Antibody Fv mutations against a helix-turn-helix domain protein

Target sequence: MSKPLLENKDFLTVIETATLFDLSRRKLTRLVNKGGLPFVALYGTRKLILKDEFIAYLGNEGVKEGLANGKPRTKKRLEA

Starting Fv, with VH and VL each numbered sequentially: VH: QVKLVESGGGVVQPGRSLRLSCEASGFDFEEAAMHWVRQAPGKGLEWVAVIWPDGSEKYYADSVKGRFTISRDNSKNTVFMQMDSLRAEDTAVYYCHRFDDDGDDLFDYWGQGTLVTVSS VL: DIQMTQSPSTLSASVGDRVTITCRASQSVYKFLAWYQQKAGKAPKLLIYKGSNLYSGVPSRFSGSGSETDFTLTISSLQPDDVATYYCQQQLFPPYTFGQGTKVEIK

A model of the two together, with the target as the first chain:
């Protein structure tokens, strides 16, 4: 259950956040694992991203681009 | 049946050390975050420390940082707290506590506590 | 550290009364707040988690409300079994600090 319920949640896992904002899961995991960021709750064993704080964080210049999925590789073409 | 049993409490002089143990059963200990919470006689609850299931992350209250060390041995279903440089204000009942969730179920389990008295 | 301040420190009420205990955090904890009940000589028991969710096996007369910095535990009709000390705890980020407690007594 990853898509329809995410927009209504206040707190998201790394996977849920990457899905909702179309970000790289690997890059987001690395960011979260850097430690005590104010938009990441440590609830039990779960690191939960505080959605509204994360939206504000993404608003900073270059942040969203730095977390984006890599571009698909361009396949070499053979022209007729 | 979930069970948490603390041991290792006793009476010690200031500056000495004690090691607390908490043995767990009735749940998958290797998946559980484990906490220590203490309560001085006649006083309120004070959170002390937490250790992640794989031991990868540990956090402490400022009042015990540098003196107390939380650890675990998952093969023995046991969480420990090494308490060094004990002070009179460390006198308390020490509870072993599981608090975490797996996204679906919440787990909140407490032991009965073990008394540590630091007195000259 | 996030300070948690409970009010009142002691509360005396009659059986059947509505009881309200408040907890204020020194900064926003969003909804990551728990309420615990502790009877004399026993370990605490969880009542409410994430501000308003009733833990399994807890009587429905207990409820929690609030978010951010201001939280309330309500007992809709006080029972003799509810004589205890109640603690809030923020569960946002370590150190997971407790409030100082509220002792509830029957008149």
């Amino acid at each position: 259950m990853s898509k329809p319920l995410l927009e209504n949640k206040d707190f998201l896992t790394v996977i849920e956040t990457a899905t909702l904002f179309d970000l790289s899961r690997r890059k987001l995991t690395r960011l979260v694992n850097k430690g005590g960021l104010p938009f990441v709750a440590l609830y039990g064993t779960r690191k939960l991203i505080l959605k509204d704080e994360f939206i504000a964080y993404l608003g900073n210049e270059g942040v969203k681009e730095g977390l984006a999925n890599g571009k698909p590789r361009t396949k070499k073409r053979l022209e007729a | 049946q979930v069970k948490l049993v603390e041991s290792g409490g006793g009476v010690v002089q200031p500056g000495r050390s004690l090691r607390l143990s908490c043995e767990a059963s009735g749940f998958d200990f290797e998946e559980a975050a484990m906490h220590w919470v203490r309560q001085a006689p006649g006083k309120g609850l004070e959170w002390v420390a937490v250790i992640w299931p794989d031991g990868s992350e540990k956090y402490y209250a400022d009042s015990v940082k540098g003196r107390f060390t939380i650890s675990r041995d998952n093969s023995k279903n046991t969480v420990f707290m090494q308490m060094d440089s004990l002070r009179a204000e460390d006198t308390a009942v020490y509870y072993c506590h599981r608090f975490d969730d797996d996204g679906d179920d919440l787990f909140d389990y407490w032991g009965q506590g073990t008394l540590v008295t630091v007195s000259s | 550290d996030i300070q948690m301040t409970q009010s009142p420190s002691t509360l005396s009420a009659s059986v059947g009364d509505r009881v309200t205990i408040t907890c204020r955090a020194s900064q926003s904890v969003y909804k990551f707040l728990a309420w615990y009940q502790q009877k004399a000589g026993k370990a605490p028991k969880l009542l409410i988690y994430k501000g308003s969710n009733l833990y399994s096996g807890v009587p429905s007369r207990f409820s929690g409300s609030g978010s951010e910095t201001d939280f309330t535990l309500t007992i809709s009709s006080l029972q003799p079994d509810d004589v205890a000390t109640y603690y809030c705890q923020q569960q946002l980020f370590p150190p997971y600090t407790f409030g100082q407690g509220t002792k509830v007594e029957i008149k």

All structures and binding effects here are computed, and only experiments could confirm them.

1. Q: Do VH p.Asp101Leu, VH p.Leu106Phe and VL p.Phe93His give the target a stronger predicted partner than the parent sequence, here the starting Fv?

A: No, a far weaker one. In the parent, CDR-H3 residues Asp101 and Leu106 rest against target Tyr43, Asp101 forms a salt bridge with target Arg46, and Phe93 in CDR-L3 meets target Leu42. The candidate cannot be placed reliably, so its contacts are unknown. Lost charge, added bulk or a more polar ring could each contribute. The parent stays.

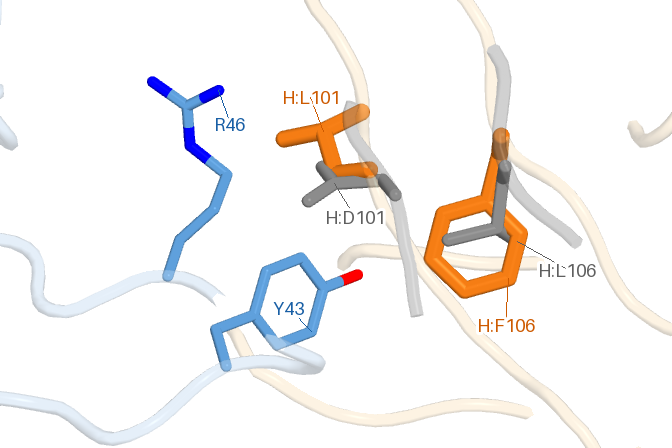
VH p.Asp101Leu and p.Leu106Phe near target Tyr43 and Arg46, with old side chains gray, new ones orange and target residues blue. Throughout, dashed lines are the polar contacts of just the one model drawn; the text follows the consensus of the predictions, so the two can differ.

2. Q: What does VH p.Tyr59Ile do to the binder's predicted affinity for the target?

A: It lowers it. Tyr59 in CDR-H2 lies against target Leu42, whereas isoleucine makes no lasting contact. The salt bridge from VH Glu57 to target Lys47 also disappears, although VH Asp100 gains hydrogen bonds to target Thr45. The shorter, branched side chain probably lacks tyrosine's reach. The mutation is dropped.

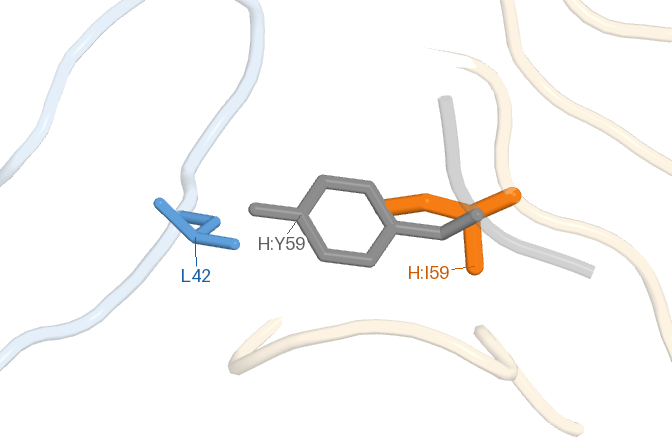
VH p.Tyr59Ile beside target Leu42.

3. Q: Is the VL p.Lys31His candidate predicted to be a weaker or stronger partner?

A: Apparently neither. Lys31 in CDR-L1 only grazes target Asp10 and Phe11, and histidine just brushes Phe11, so this position seems peripheral. Among the losses elsewhere is the salt bridge between VH Asp101 and target Arg46, which suggests that pairing is dispensable. The parent is kept.

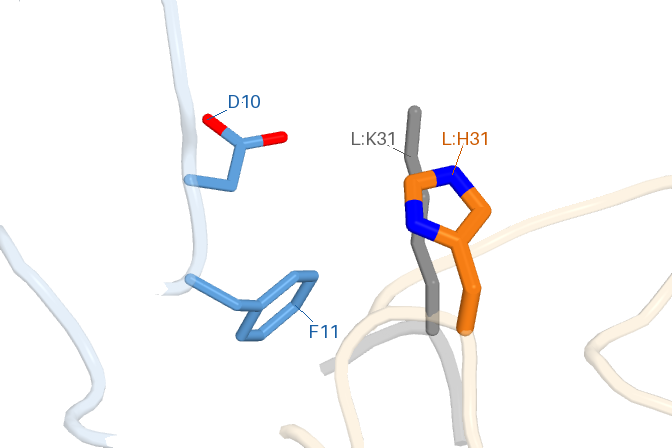
VL p.Lys31His near target Asp10 and Phe11.

4. Q: What does VH p.Pro53Ser do to the modelled strength of the complex?

A: Nothing notable. Pro53 in CDR-H2 leans on target Thr45, and serine gives up that contact. Meanwhile VH Asp100 gains hydrogen bonds to Thr45, and VH Asp101 trades its salt bridge with target Arg46 for a hydrogen bond to target Tyr43. Gains and losses may cancel, and proline stays.

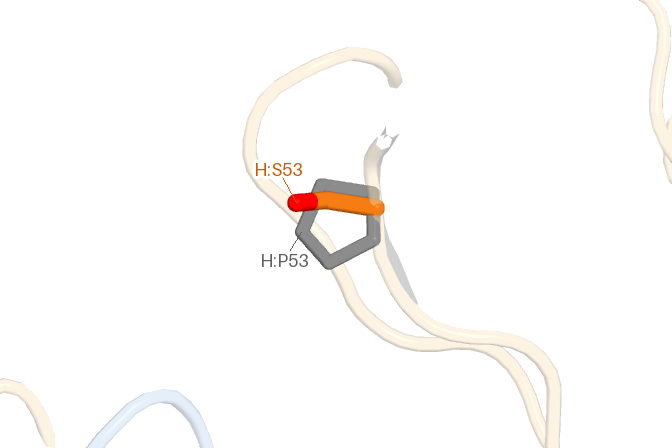
VH p.Pro53Ser, with the old binder laid onto the new pose and no target residue near enough to draw.

5. Q: Give a verdict on VL p.Leu33Val: tighter, looser or the same predicted binding?

A: The same. Neither side chain at this CDR-L1 position keeps contact with the target. VL Tyr30 stops packing against target Glu53, at no evident cost. A modest hydrophobic swap outside the contact surface seems tolerated, but it is not carried forward.

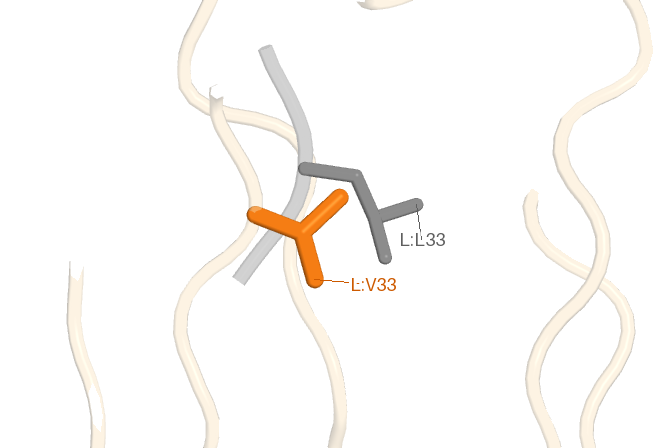
VL p.Leu33Val, with no target residue near enough to draw.

6. Q: How does predicted affinity change with VH p.Trp52Gln, VL p.Leu92Ile and VL p.Pro94Ala?

A: It rises. In CDR-H2, Trp52 rests on target Thr45, while glutamine meets target Leu42 and hydrogen-bonds to the backbone of target Gly44. In CDR-L3, Leu92 touches target Ala41 and shares a backbone hydrogen bond with Leu42; isoleucine loses that bond but contacts target Phe11, Ala41 and Tyr43. Ala94 gives up proline's contact with Leu42. VH Asp100 also gains hydrogen bonds to Thr45. A slender amide plausibly suits the exposed backbone of the Gly44 loop, but no mutation can be credited alone. This candidate becomes the parent sequence.

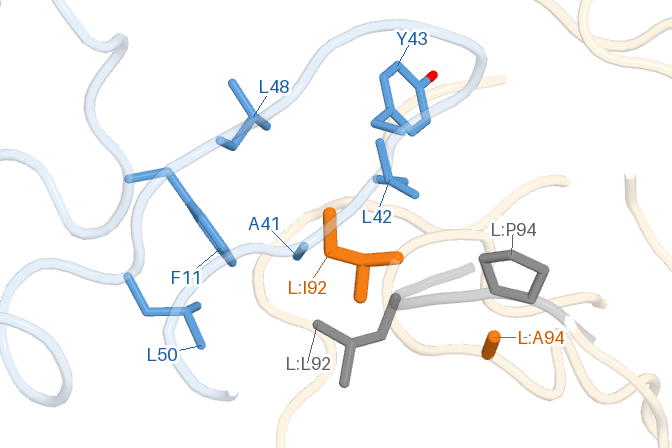
VL p.Leu92Ile and p.Pro94Ala with target Phe11, Ala41, Leu42, Tyr43, Leu48 and Leu50.

7. Q: Do VH p.Tyr59Phe, VH p.Asp100Glu and VL p.Ile92Phe give the target a stronger predicted partner than the parent?

A: No, a much weaker one. In the parent, Tyr59 touches target Leu42, Asp100 in CDR-H3 hydrogen-bonds to the side chain and backbone of target Thr45, and Ile92 sits against target Phe11, Ala41 and Tyr43. No trustworthy binding arrangement emerges for the candidate. A longer acid might overshoot Thr45, or a ring at VL 92 might crowd its neighbours, but the causes cannot be separated. The parent stays.

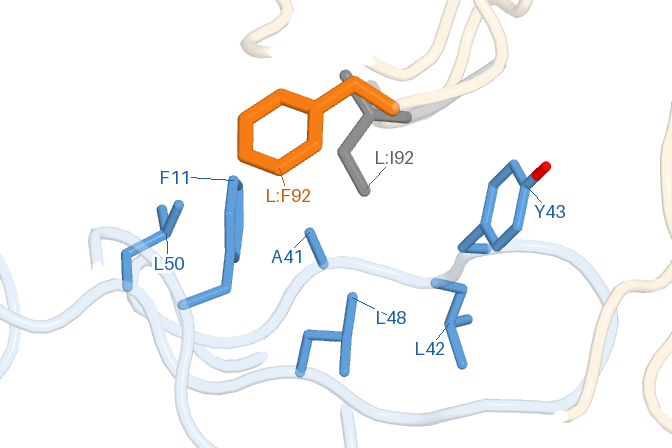
VL p.Ile92Phe, laid onto the earlier design's pose, near target Phe11, Ala41, Leu42 and Tyr43.

8. Q: What does VH p.Glu31Tyr do to predicted affinity?

A: Nothing meaningful. Glutamate and tyrosine alike only skim target Thr45 from CDR-H1. Elsewhere, VL Tyr30 regains contact with target Leu50 and VL Ile92 loses target Tyr43. Position 31 is probably too remote for either charge or a ring to matter, and glutamate is kept.

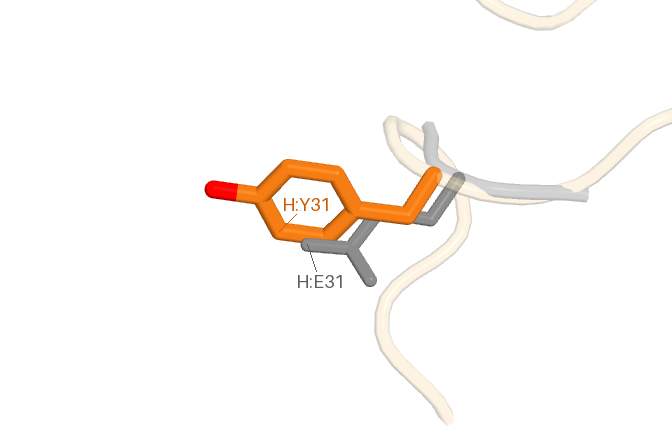
VH p.Glu31Tyr, with no target residue near enough to draw.

9. Q: Is the VL p.Gln91Met candidate a weaker or stronger partner in the prediction?

A: Neither, it appears. Both of these similarly sized CDR-L3 side chains lie against target Tyr43, suggesting that shape counts for more here than the amide does. VH Asp101 exchanges its salt bridge with target Arg46 for a hydrogen bond to Tyr43, and VH Phe99 loses target Gly44. The parent is unchanged.

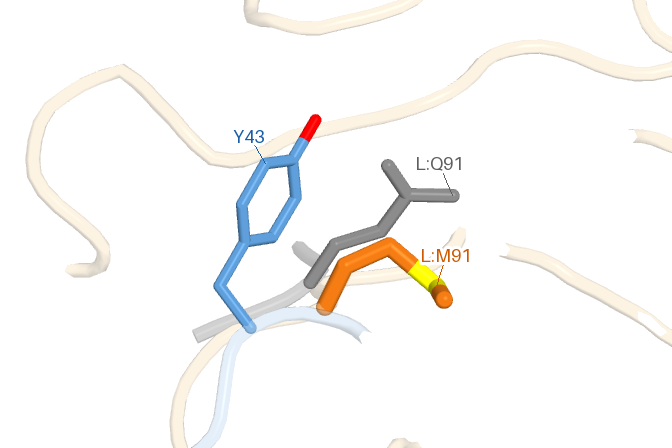
VL p.Gln91Met beside target Tyr43.

10. Q: What does VL p.Phe32Leu do to the computed strength of the complex?

A: It strengthens it. Phe32 in CDR-L1 contacts target Phe11, Tyr43 and Leu48, and leucine keeps Phe11 and Tyr43. Around it, VL Tyr30 and Ile92 reach target Leu50, VL Phe93 reaches target Pro38, and VL Glu68 no longer sits close to the like charge of target Asp10. VH Tyr59 loosens from target Leu42, and Ile92 from Phe11. The smaller hydrophobic side chain may let VL settle more comfortably onto this nonpolar patch. The candidate becomes the parent sequence.

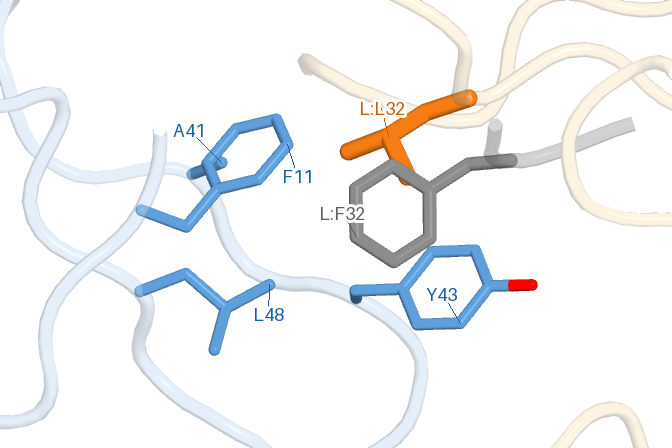
VL p.Phe32Leu with target Phe11, Ala41, Tyr43 and Leu48.

11. Q: Give a verdict on VH p.Phe99Trp: tighter, looser or the same predicted binding?

A: The same. Either ring at this CDR-H3 position lies against target Tyr43 and Gly44, and nothing shifts elsewhere. There seems to be room for tryptophan, but nothing further for it to grip. Phenylalanine stays.

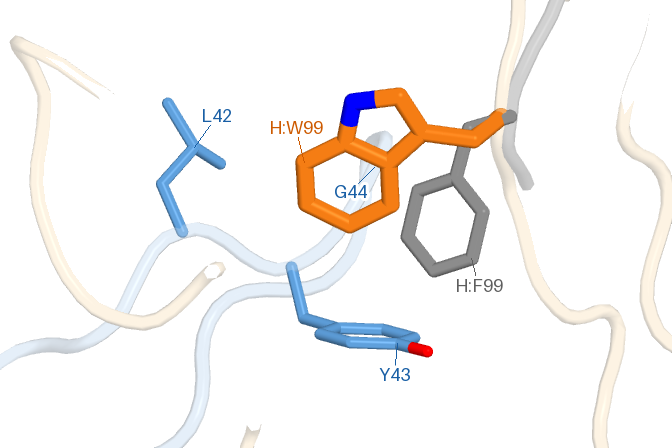
VH p.Phe99Trp near target Leu42, Tyr43 and Gly44.

12. Q: Describe the change in predicted affinity from VH p.Ala32Asn, VH p.Tyr59Ala and VL p.Tyr30Phe.

A: It falls. VH 32 in CDR-H1 only grazes target Thr45 either way, and Phe30 in CDR-L1 preserves tyrosine's contacts with target Asp10, Phe11 and Leu50. Ala59 loses tyrosine's light touch on target Gly35, Gly36 and Leu42. The salt bridge from VH Glu57 to target Lys47 breaks, and VL Glu68 again approaches Asp10. That bridge also breaks in candidate 2, making position 59 a suspect, though it is not isolated here. The parent stays.

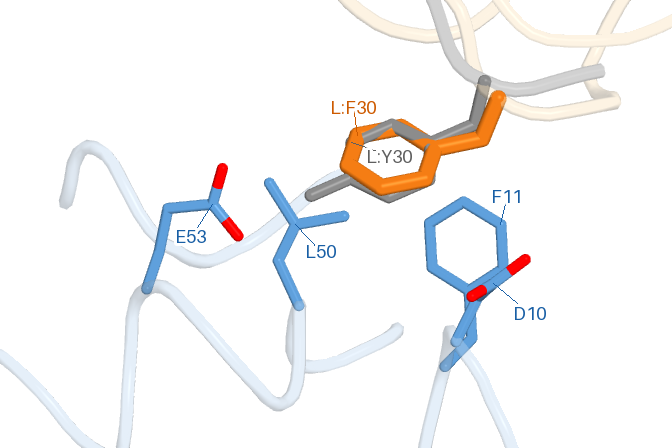
VL p.Tyr30Phe with target Asp10, Phe11, Leu50 and Glu53.

13. Q: Does VL p.Tyr30His give the target a stronger predicted partner than the parent?

A: No, an equivalent one. Histidine keeps tyrosine's contacts with target Phe11 and Leu50, lets go of target Asp10, and hydrogen-bonds to target Glu53 in a helix. Both polar rings appear to suit this border between hydrophobic and acidic surface. Tyrosine is retained.

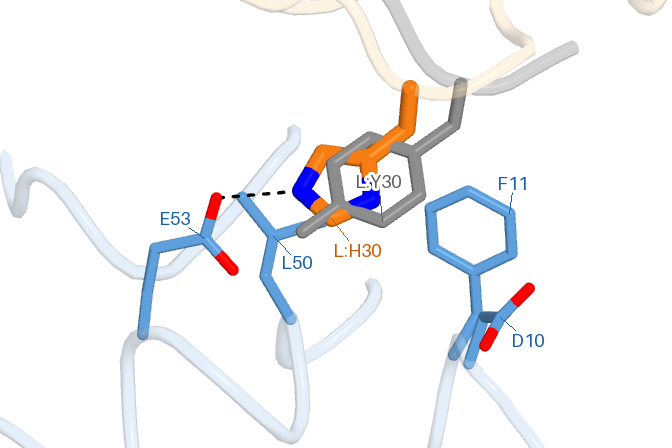
VL p.Tyr30His with target Asp10, Phe11, Leu50 and Glu53.

14. Q: What do VH p.Asp101Glu, VL p.Tyr49Phe and VL p.Ile92Val do to predicted affinity?

A: They lower it. Glu101 keeps aspartate's contacts with target Tyr43 and Arg46 and adds a salt bridge to Arg46. Framework position VL 49 hardly reaches Tyr43 with either ring. Val92 loses isoleucine's contact with target Leu50 and merely brushes target Ala41 and Leu42. Lost hydrophobic packing may outweigh the salt bridge, although the mutations are not tested separately. None is kept.

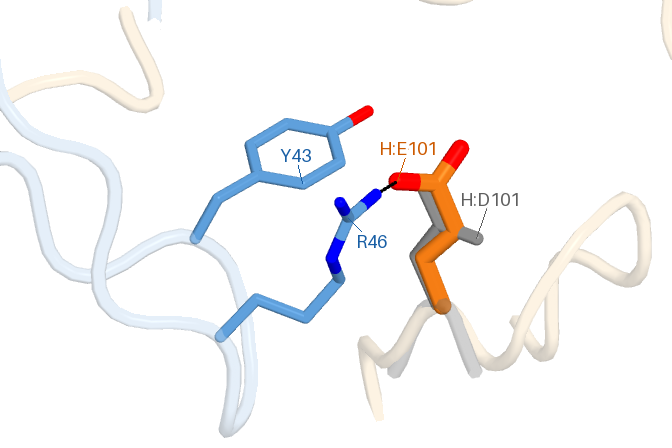
VH p.Asp101Glu beside target Tyr43 and Arg46.

15. Q: Is the candidate with VH p.Ala32Arg, p.Ala33Trp and p.Asp100Asn predicted to be a weaker or stronger partner?

A: Far weaker, it appears. Arg32, like alanine, only skims target Thr45. Its CDR-H1 neighbour Trp33 presses on target Leu42 and Thr45, where alanine scarcely reaches the target. Asn100 still touches Thr45 but lacks aspartate's hydrogen bonds. VH Gln52 loses both Leu42 and its bond to target Gly44, and VH Pro53 loses Thr45. Added bulk and lost charge may together disrupt the hold on this loop. The parent stays.

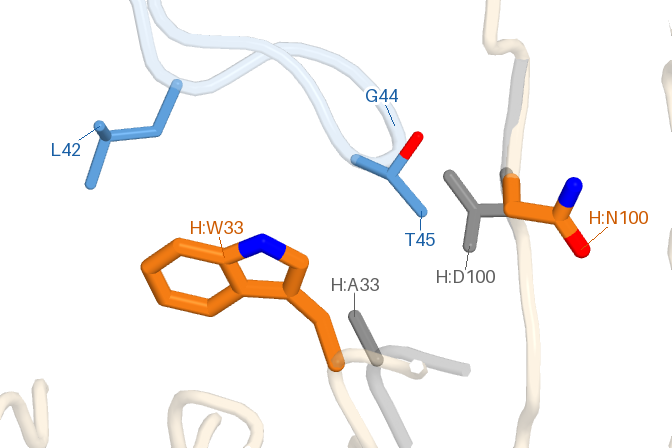
VH p.Asp100Asn and p.Ala33Trp with target Leu42, Gly44 and Thr45.

16. Q: What does VL p.Ile92Leu do to the modelled strength of the complex?

A: Nothing notable. Restoring the starting leucine swaps contact with target Leu50 for target Phe11, while VL Phe93 loses target Pro38. Either isomer seems to fill this hydrophobic site adequately. This hints that the gain in candidate 6 owes more to its other mutations, although VL 32 has changed since. Isoleucine stays.

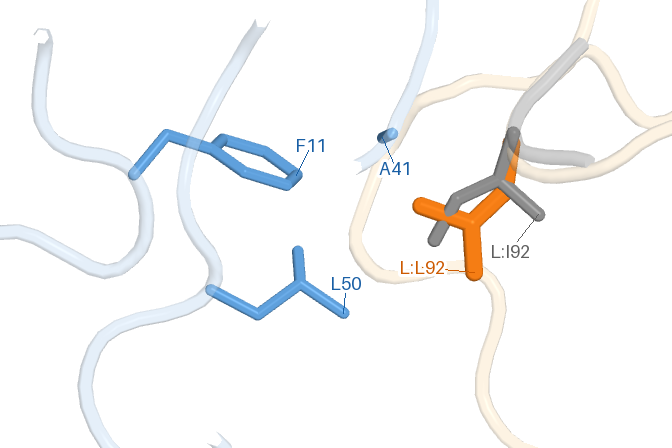
VL p.Ile92Leu with target Phe11, Ala41 and Leu50.

17. Q: Give a verdict on VH p.Ala32Ser, VH p.Phe99Asn and VL p.Tyr30Arg: tighter, looser or the same predicted binding?

A: Much looser. In the parent, Ala32 just brushes target Thr45, Phe99 covers target Tyr43 and Gly44, and Tyr30 meets target Asp10, Phe11 and Leu50. The candidate's position on the target is too uncertain to read contacts from. Removing rings from both patches is a plausible cause, given that ring-for-ring swaps are tolerated at each, but no single mutation can be blamed. The parent stays.

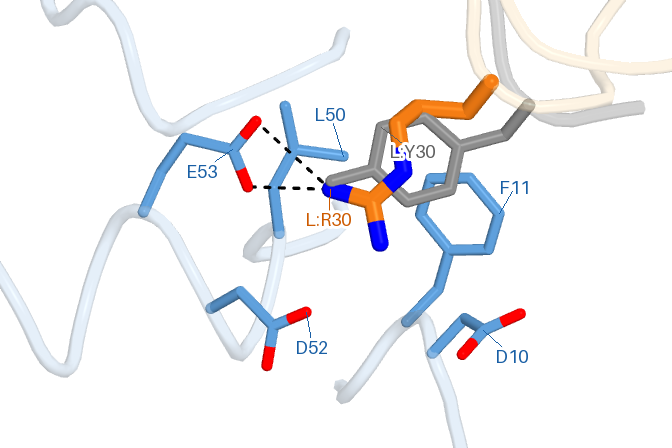
VL p.Tyr30Arg near target Asp10, Phe11, Leu50, Asp52 and Glu53.

18. Q: Describe the change in predicted affinity from VL p.Ile92Ser.

A: It falls steeply. Serine makes a backbone hydrogen bond with target Leu42 but gives up isoleucine's contact with target Leu50. VL Tyr30 also loses target Asp10, and VL Phe93 loses target Pro38. A small polar side chain probably leaves the hydrophobic site underfilled, and the backbone bond does not make up for it. The mutation is dropped.

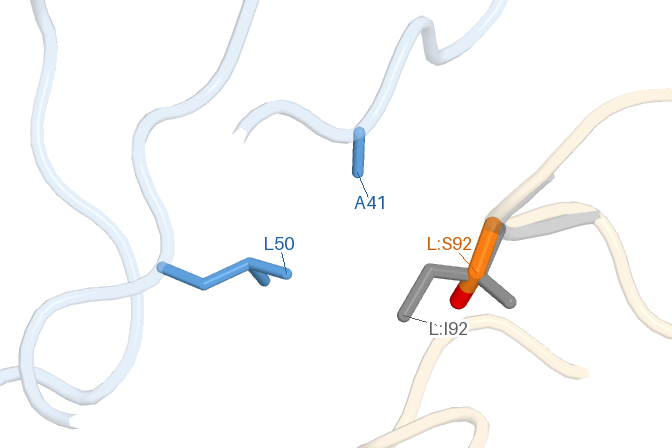
VL p.Ile92Ser near target Ala41 and Leu50.

The best design overall is candidate 10, carrying VH p.Trp52Gln with VL p.Phe32Leu, p.Leu92Ile and p.Pro94Ala. It is predicted to bind far better than the starting Fv, with moderate confidence in the modelled interface.

Final sequence: VH: QVKLVESGGGVVQPGRSLRLSCEASGFDFEEAAMHWVRQAPGKGLEWVAVIQPDGSEKYYADSVKGRFTISRDNSKNTVFMQMDSLRAEDTAVYYCHRFDDDGDDLFDYWGQGTLVTVSS VL: DIQMTQSPSTLSASVGDRVTITCRASQSVYKLLAWYQQKAGKAPKLLIYKGSNLYSGVPSRFSGSGSETDFTLTISSLQPDDVATYYCQQQIFAPYTFGQGTKVEIK

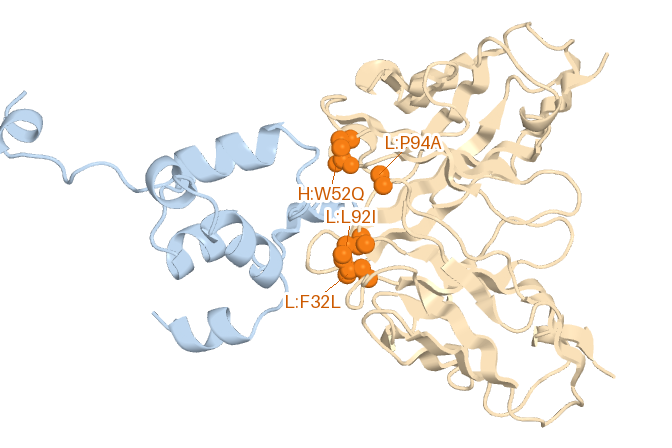
The whole final complex, with the target pale blue, the binder pale orange and side chains that differ from the start as orange spheres.

The predictions favor hydrophobic cover for the target's Ala41 to Tyr43 strand and nearby Phe11, Pro38 and Leu50. That means leucine over phenylalanine at VL 32, isoleucine or leucine at VL 92, and a ring such as tyrosine or histidine at VL 30, with VL Phe93 alongside. Target Tyr43 is met by an aromatic residue at VH 99 and by glutamine or methionine at VL 91.

They also favor polar partners for the strand's backbone and the adjoining loop: VL Tyr96 for target Leu42, VH Gln52 for Gly44 and VH Asp100 for Thr45, though none is tested alone. VH Tyr59 is worth keeping, perhaps because it supports the pairing of VH Glu57 with target Lys47, whereas a salt bridge to target Arg46 appears optional. The predictions argue against a small polar residue at VL 92 and against shortening VH 59. Less certainly, they warn against crowding the Gly44 loop or removing the rings at VH 99 and VL 30 together.